Side-chain changes in a nanobody against an HMA domain-containing protein

The target is an HMA domain-containing protein from Bacteroidota: MKRLILIMLICITNLAFGQINNKKIETVKIQTSAICDMCEDLIVQQNLAFEKGVRYAEMDLKTGVLTVNYRKDKTSVSHLRSLISSLGYRADSVKADSLAYENLHFCCKKPFEDEK

The starting nanobody, numbered sequentially along its chain, is: QVQLQESGGGLVQAGGSLRLSCAASGRTFSDYNMGWFRQAPGKEREFVAAIFSISGGTKYVDSVKGRFTISRDNSKNTVYLEMNSLKPEDTAVYYCGAHNPVYRYPEWLNAADYWGQGTQVTVSS

In silico complex, binder last:
């Protein structure tokens, strides 16, 4: 297992040459119940950005689909789904934690049924 | 382009307090997530605190929770770190970092788009 050398100042990626880094890095799409900028801020900016092994994450607020690029030696899709659930959001088949959902900002709790 | 300048570091006894400031050379300062990081001699830089532009939410490393408070004043393009109950292990160079949330999010340890030059904080026992 090769570790990446992180440069805190400017580097957005660190690849260790001489090993198969792509096989330890995967991208996954997770369907979430996120619907607004406050949802993205909580899930991505406040949490996934600090999650060990997550290299980047992007939320599509029109669909609620979260794209995560991550290191398999640091985290897993199962862990990512559990994290999202613990914040009060559905993640694929993992239901949202009920207490966390109740504590969400108003715009995160009301689906925009009228937009349909 | 954002330029960041930290100030407020210095020597303080254990149990003391300091307030760090990070002044940004204005632009769309209010659009940036702002963070404080620190680096002790011989150690890697570590995350300390962040304040998020969209929500105004804050996050802290566990070792400083309850002792440090991050805040921002958008009218002055300044972010602050109020450090109370300082310990010798808080001794480090403290860096201010800025991240534009419109970019994809890398790991936060590597995420800042702009860095200040650092300010030394020394806590004596």

All structures and binding outcomes here come from computed predictions, not from measurements.

Is tyrosine in place of the binder's Pro106, with arginine in place of Glu107, harmful or helpful?

Result: Helpful, the prediction suggests. In CDR3, Pro106 only grazes the target, whereas Tyr106 packs against target Tyr56. Position 107 stays in light contact near target Arg55 despite its reversed charge. The new aromatic pairing may explain the gain, though neither change is tested alone. Both are kept.

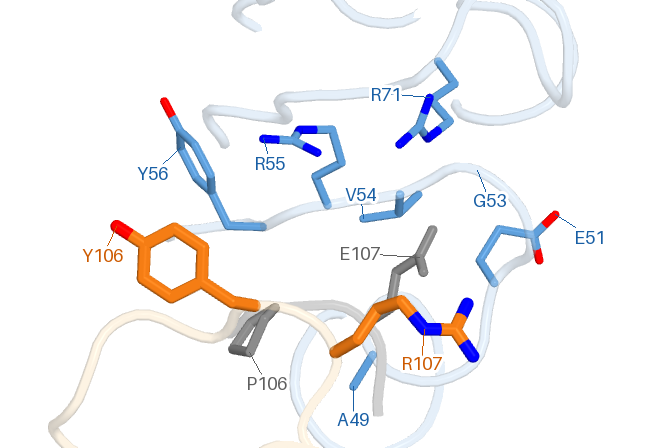
Tyr106 and Arg107 near target Arg55 and Tyr56, with old side chains gray, new ones orange and target residues blue. The close-ups each come from a single predicted structure, whose polar contacts are dashed; the text goes by what most predictions agree on, which may be fewer bonds.

Does the variant with arginine in place of Tyr105 and phenylalanine in place of Trp108 lose affinity?

Result: Yes, predicted affinity falls below that of the best design so far. Arg105 gives up packing on target Ala49 to reach target Tyr56 and Glu58, but the binder's Arg104 loses those same partners, so the salt bridge merely changes hands. The smaller Phe108 also loses tryptophan's packing on target Phe50. Neither change is kept.

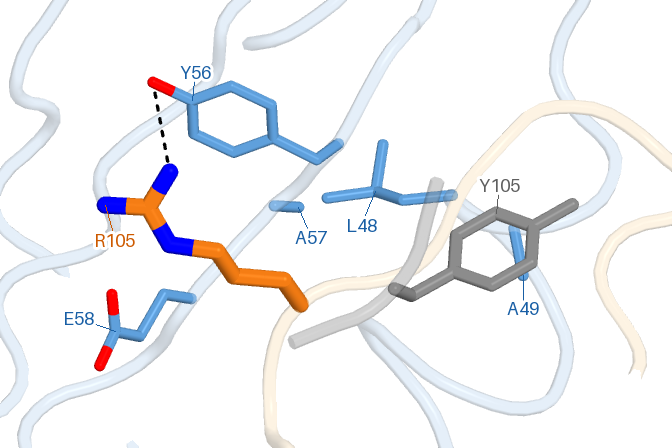
Arginine in place of Tyr105, with target Ala49, Tyr56 and Glu58.

Imagine the best design so far with arginine in place of Pro101 and isoleucine in place of Tyr105. How would its affinity compare?

Result: Higher, as modelled. Ile105 packs on target Gln45 as well as Ala49, suggesting that a branched aliphatic side chain suits this helical surface. Arg101, also in CDR3, only brushes target Asp37, Glu40 and Gln45. The binder's Arg107 gains a backbone hydrogen bond with target Arg55. Both changes carry forward.

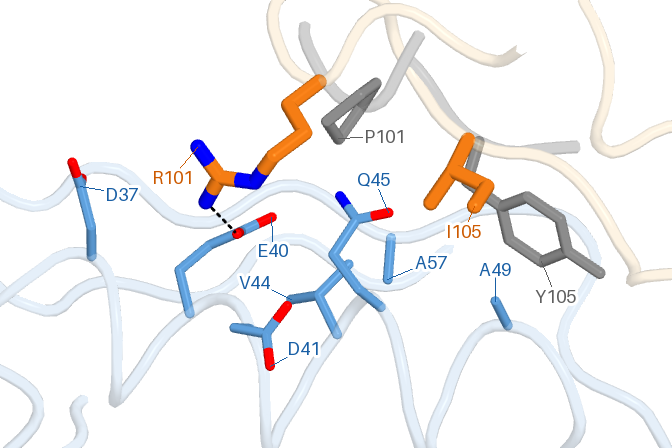
Arg101 and Ile105 beside target Asp37, Glu40, Gln45 and Ala49.

Is leucine in place of Phe52, with serine in place of Arg107, harmful or helpful?

Result: Very harmful, by prediction. Phe52 in CDR2 normally packs on target Gln45, Gln46 and Phe50, while Arg107 lies against target Val54 and bonds to the backbone of Arg55. The variant has no reliable binding pose, so its contacts cannot show which smaller side chain is responsible. Both are dropped.

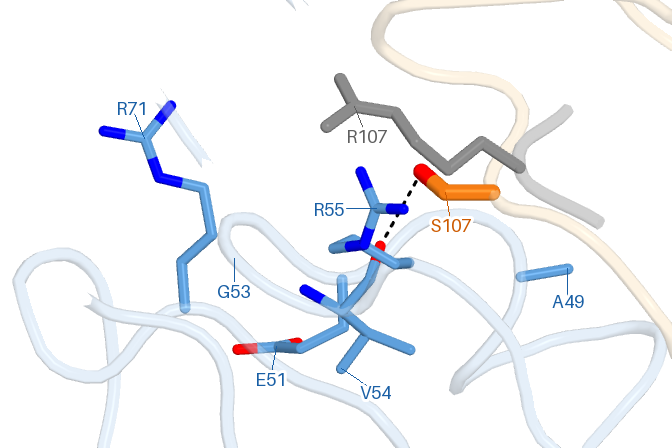
Serine in place of Arg107, with target Val54 and Arg55.

Does the variant with valine in place of Ile105 and glutamate in place of Tyr106 lose affinity?

Result: Yes, affinity is predicted to drop. Val105 keeps isoleucine's partners, adds target Val44 and makes a backbone hydrogen bond with target Ala57. Glu106, however, hardly reaches target Tyr56, where the tyrosine ring rests. That lost packing is the likelier cause, and the pair is set aside.

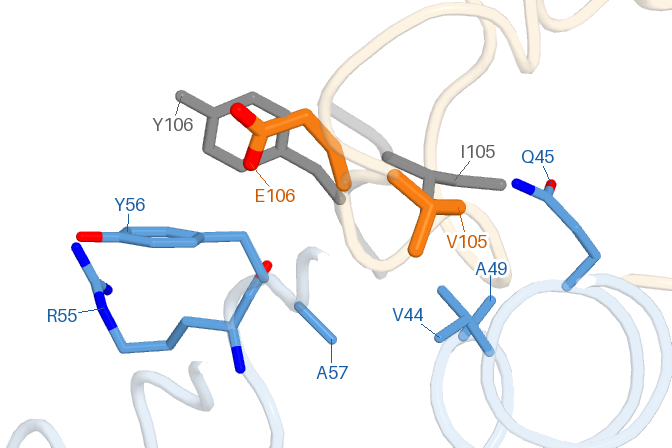
Val105 and Glu106 with target Val44, Gln45, Ala49, Tyr56 and Ala57.

Suppose the best design so far has leucine in place of Phe52 and arginine in place of both Ile54 and Ile105. How would its affinity compare?

Result: Far lower in the prediction, with no dependable pose. Ile54 in CDR2 ordinarily packs on target Asp37, Met38 and Asp41. Arginine might seem a match for those aspartates, but this step disturbs three packing residues at once and cannot test that idea. None is retained.

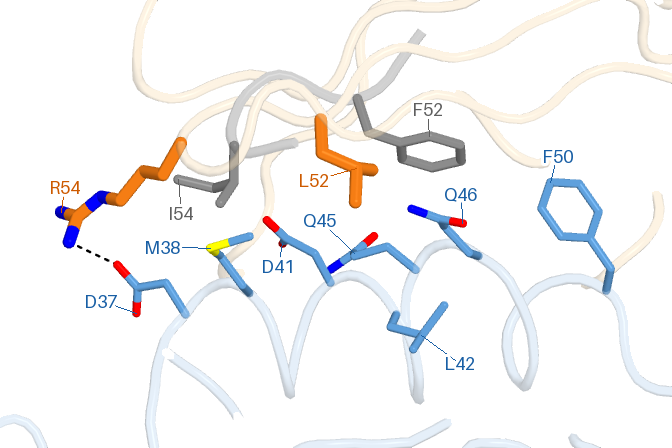
Leu52 and Arg54 with target Asp37, Met38, Asp41, Gln45, Gln46 and Phe50.

Is tyrosine in place of Ile105, with glutamate in place of Arg107, harmful or helpful?

Result: Harmful, according to the model. Both changes restore starting residues. Tyr105 leaves target Gln45 and Ala49 and only skims Arg55 and Tyr56. Glu107 keeps the backbone bond and forms a salt bridge with target Arg71, but stops packing on target Val54. The lost packing seems to outweigh the new charge pair, and the best design so far stands.

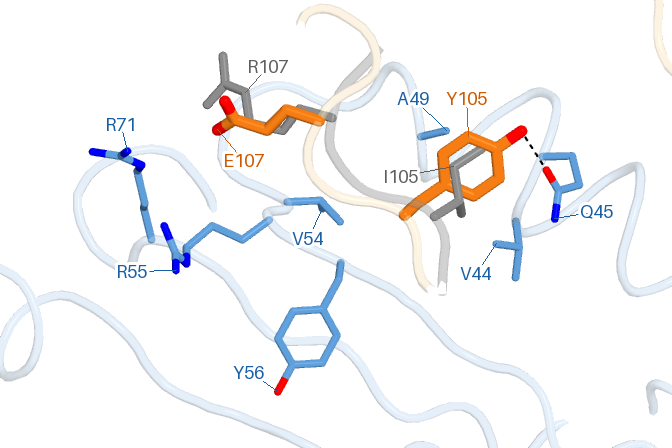
Tyr105 and Glu107 with target Gln45, Ala49, Val54, Arg55 and Arg71.

Does the variant with tyrosine in place of Arg104 and methionine in place of Ile105 lose affinity?

Result: Yes, the predicted loss is large. Tyr104 still packs on target Tyr56 but cannot form arginine's salt bridge with Glu58. Met105 trades target Gln45 for Phe50 while staying on Ala49. The binder's Tyr106 loses its packing, and Arg107 and Trp108 lose their backbone bonds to the target, suggesting that much of CDR3 is unseated. Both changes are discarded.

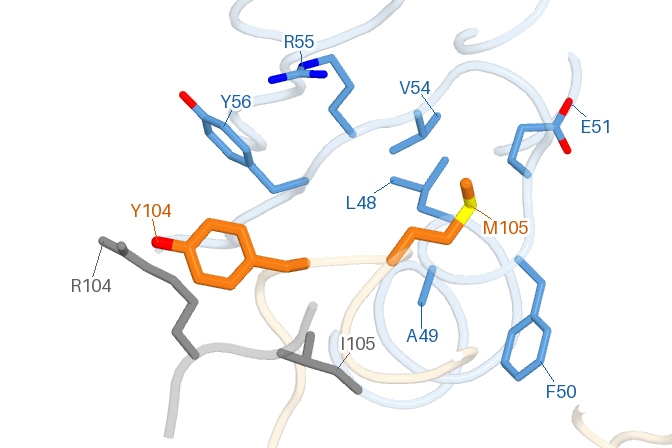
Tyr104 and Met105 near target Ala49, Phe50 and Tyr56, with the old binder laid onto the new pose.

Picture the best design so far with arginine in place of Lys59 and tyrosine in place of Arg101. How would its affinity compare?

Result: Lower, as computed. Arg59 in CDR2 keeps lysine's hydrogen bond to the backbone of target Gln46 and its contact with Phe50, but no longer packs on Gln46. Tyr101 gains a backbone hydrogen bond to target Gln45, while the binder's Arg107 loses its bond with target Arg55. Either change could be responsible, and neither stays.

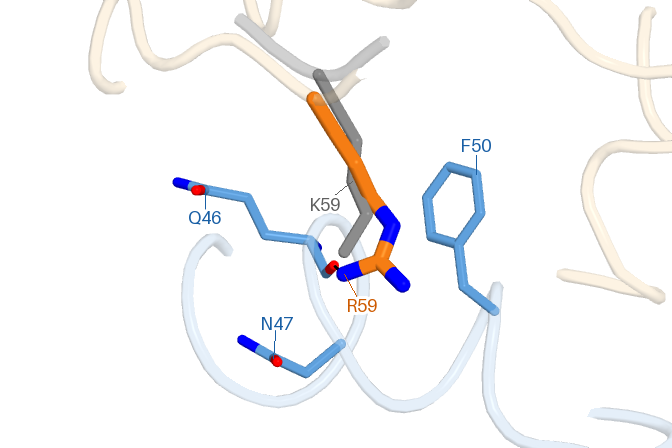
Arginine in place of Lys59, with target Gln46 and Phe50.

Is leucine in place of Ile105, with phenylalanine in place of Tyr106, harmful or helpful?

Result: Neither, apparently, as predicted affinity is about the same. Leu105 still packs on target Gln45 and Ala49, and Phe106 on target Tyr56. This suggests that 105 tolerates a similar aliphatic shape and that the ring at 106 matters more than its hydroxyl. The best design so far keeps Ile105 and Tyr106.

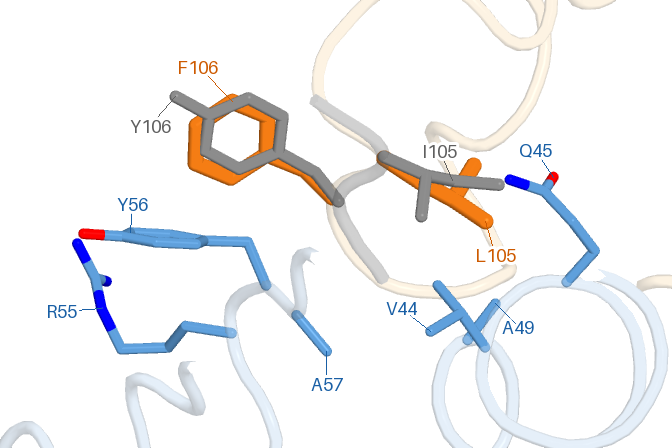
Leu105 and Phe106 with target Gln45, Ala49 and Tyr56.

Does the variant with aspartate in place of Phe52 and lysine in place of Arg101 lose affinity?

Result: Yes, predicted affinity falls sharply, and no convincing pose emerges. Lysine preserves the charge at a position that makes little contact. Aspartate puts a small, charged group where a ring covers target Gln45, Gln46 and Phe50, making it the stronger suspect. Both are dropped.

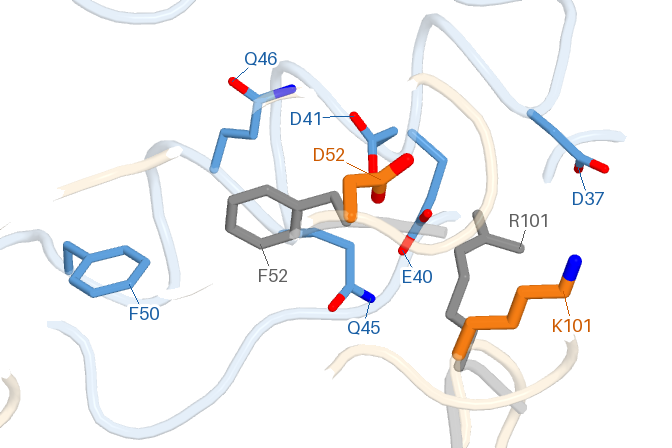
Asp52 and Lys101 near target Glu40, Gln45, Gln46 and Phe50, with the variant laid onto the earlier design's pose.

Imagine the best design so far with phenylalanine in place of Arg104 and leucine in place of Trp108. How would its affinity compare?

Result: Much lower, the model predicts. Phe104 packs on target Ala57, giving up Tyr56 and the Glu58 salt bridge. Leu108 loses tryptophan's packing on target Phe50 and its backbone bond with Ala49. The binder's Tyr106 and Arg107 also lose contacts, so the two replaced residues may help hold the loop between them. Neither change is kept.

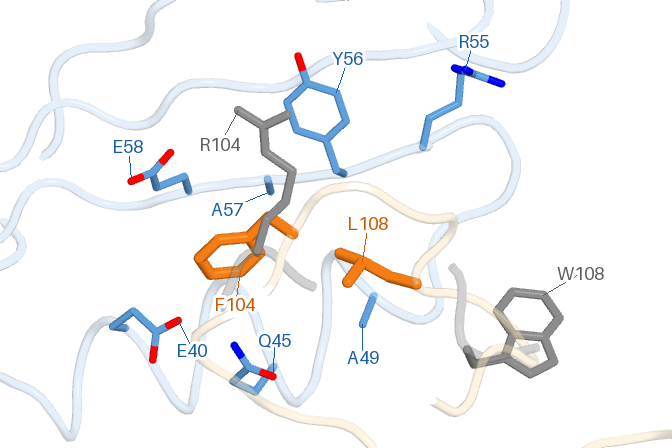
Phe104 and Leu108 with target Ala49, Tyr56, Ala57 and Glu58.

Is isoleucine in place of Phe52, with glycine in place of Ser55, harmful or helpful?

Result: Strongly harmful in the prediction, which yields no trustworthy pose. Ser55 in CDR2 normally packs on target Met38 and hydrogen-bonds to Asp41 and Gln46. Glycine removes its hydroxyl just as isoleucine removes the neighbouring ring, and either loss could matter. Both are set aside.

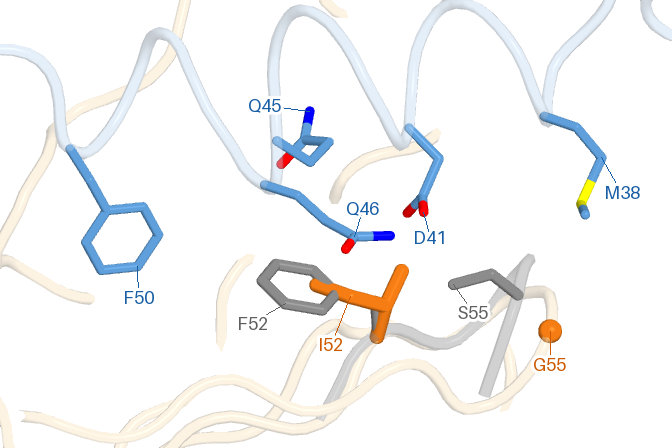
Ile52 and Gly55 near target Met38, Asp41, Gln46 and Phe50, with the variant laid onto the earlier design's pose.

Does the variant with phenylalanine in place of His99 and lysine in place of Arg104 lose affinity?

Result: Yes, computed affinity declines. Phe99 in CDR3 lacks even histidine's faint contact with target Gln45. Lys104 packs on target Tyr56 but misses the Glu58 salt bridge, although the binder's Ile105 gains contact with target Val44. Positive charge alone seems insufficient, perhaps because arginine's reach and forked tip are needed. The best design so far is unchanged.

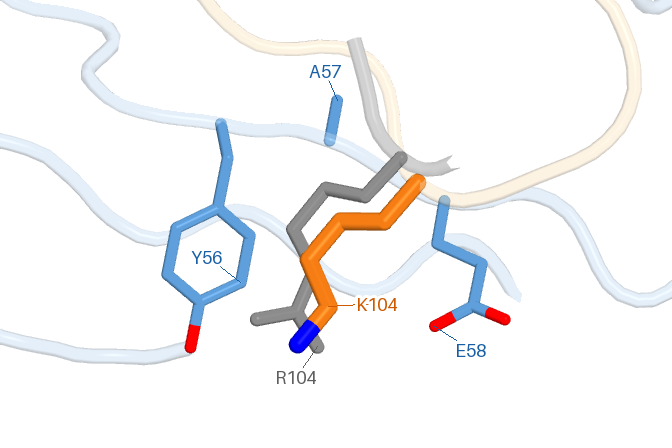
Lysine in place of Arg104, with target Tyr56, Ala57 and Glu58.

Suppose the best design so far has tyrosine in place of Phe52 and threonine in place of Arg101. How would its affinity compare?

Result: Far lower by prediction, without a credible pose. Tyrosine keeps the ring that meets target Gln45, Gln46 and Phe50, but its hydroxyl may not fit there. Threonine removes a positive charge near target Asp37 and Glu40, so the cause remains uncertain. Neither is adopted.

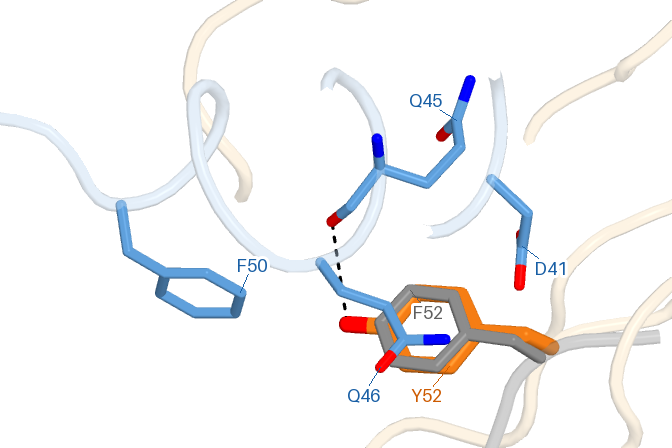
Tyrosine in place of Phe52, with target Gln45, Gln46 and Phe50.

Is phenylalanine in place of Ile54, with glutamate in place of both Tyr106 and Arg107, harmful or helpful?

Result: Very harmful, as modelled. The binder shifts, and both Phe54 and Ser55 lack the earlier packing on target Met38. Neither glutamate holds a steady contact, and the binder's Arg104 leaves target Tyr56 and Glu58. New backbone hydrogen bonds to target Asp41 and Gln45 apparently cannot compensate. All three changes are dropped.

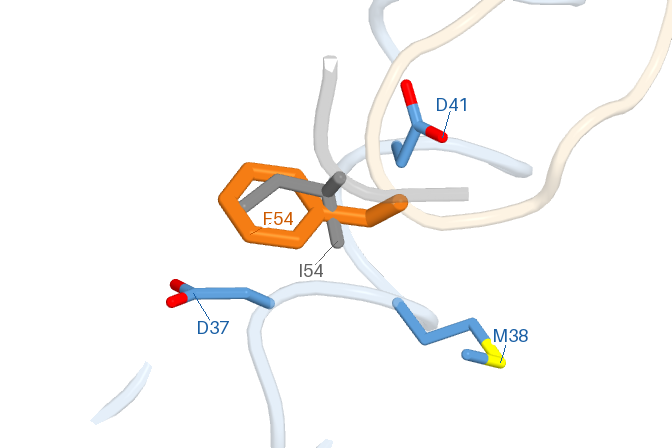
Phenylalanine in place of Ile54, with target Asp37, Met38 and Asp41.

Does the variant with leucine in place of Phe52, asparagine in place of Arg101 and lysine in place of Arg104 lose affinity?

Result: Yes, a large loss is predicted, and the pose cannot be placed with confidence. The earlier Lys104 variant retains a pose, whereas every variant lacking Phe52 fails to. That points toward the ring's packing on the target helix, although position 52 is never changed alone. None is kept.

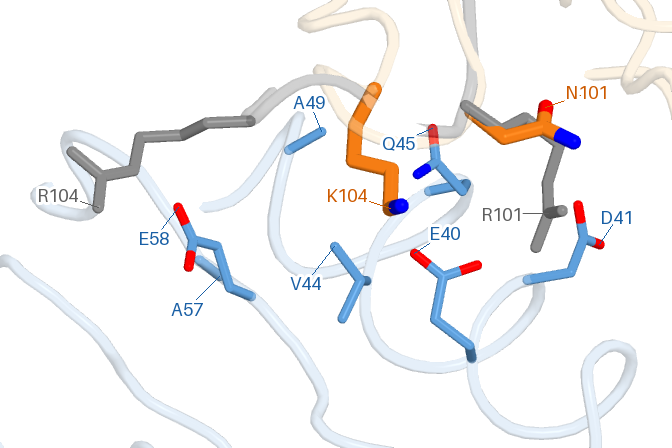
Asn101 and Lys104 near target Glu40, Gln45 and Glu58, with the variant laid onto the earlier design's pose.

Picture the best design so far with leucine in place of Ile54, serine in place of Gly57 and phenylalanine in place of Tyr103. How would its affinity compare?

Result: Higher, the prediction indicates. Leu54 packs on target Asp37, Met38 and Asp41, just as isoleucine does. Ser57 in CDR2 adds only a glancing contact with target Gln46, and position 103 in CDR3 has no steady contact before or after. The contacts do not explain the gain. All three changes are kept.

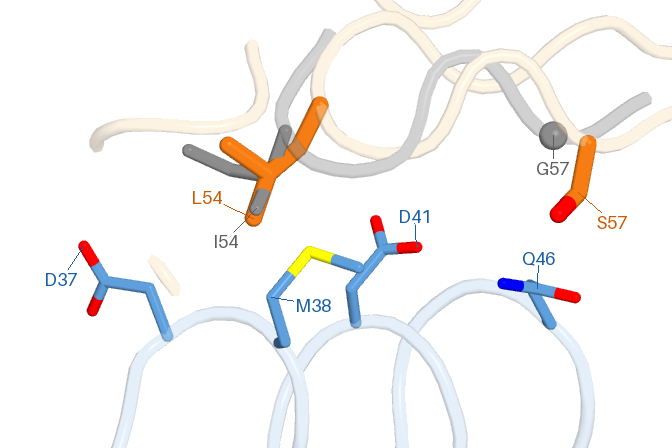
Leu54 and Ser57 with target Asp37, Met38, Asp41 and Gln46.

This variant is the best overall, predicted to bind far better than the start, with moderate confidence in its interface. It differs from the start by Leu54, Ser57, Arg101, Phe103, Ile105, Tyr106 and Arg107. Its sequence is: QVQLQESGGGLVQAGGSLRLSCAASGRTFSDYNMGWFRQAPGKEREFVAAIFSLSGSTKYVDSVKGRFTISRDNSKNTVYLEMNSLKPEDTAVYYCGAHNRVFRIYRWLNAADYWGQGTQVTVSS

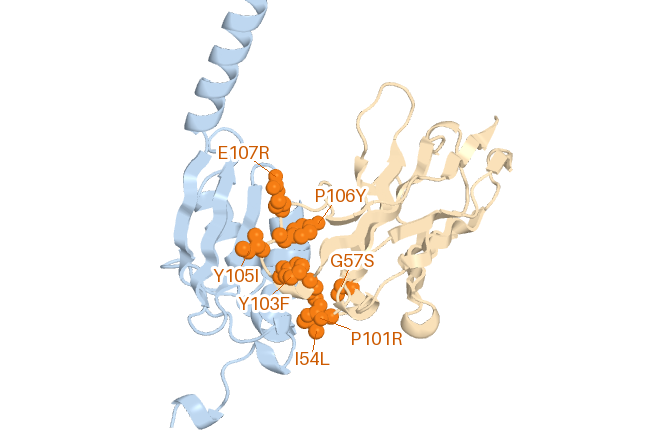
The whole final complex, with the target pale blue, the binder pale orange and side chains that differ from the start as orange spheres.

Against the target's helical surface, the predictions favor phenylalanine at binder position 52, an aliphatic side chain such as leucine at 54, serine at 55 to hydrogen-bond with target Asp41 and Gln46, and lysine at 59. The binder's Asn33 in CDR1 bonds to target Gln45 and its framework Phe47 packs on target Phe50, but neither is varied.

In CDR3, they favor arginine at 104 for target Glu58, isoleucine or leucine at 105 for target Gln45 and Ala49, an aromatic ring at 106 for target Tyr56, arginine at 107 along target Val54 and Arg55, and tryptophan at 108 for target Phe50. They disfavor replacing Phe52 or Arg104, even with similar residues, shrinking Trp108, and putting glutamate at 106 or 107. Since every step combines changes, these preferences are inferences about each position.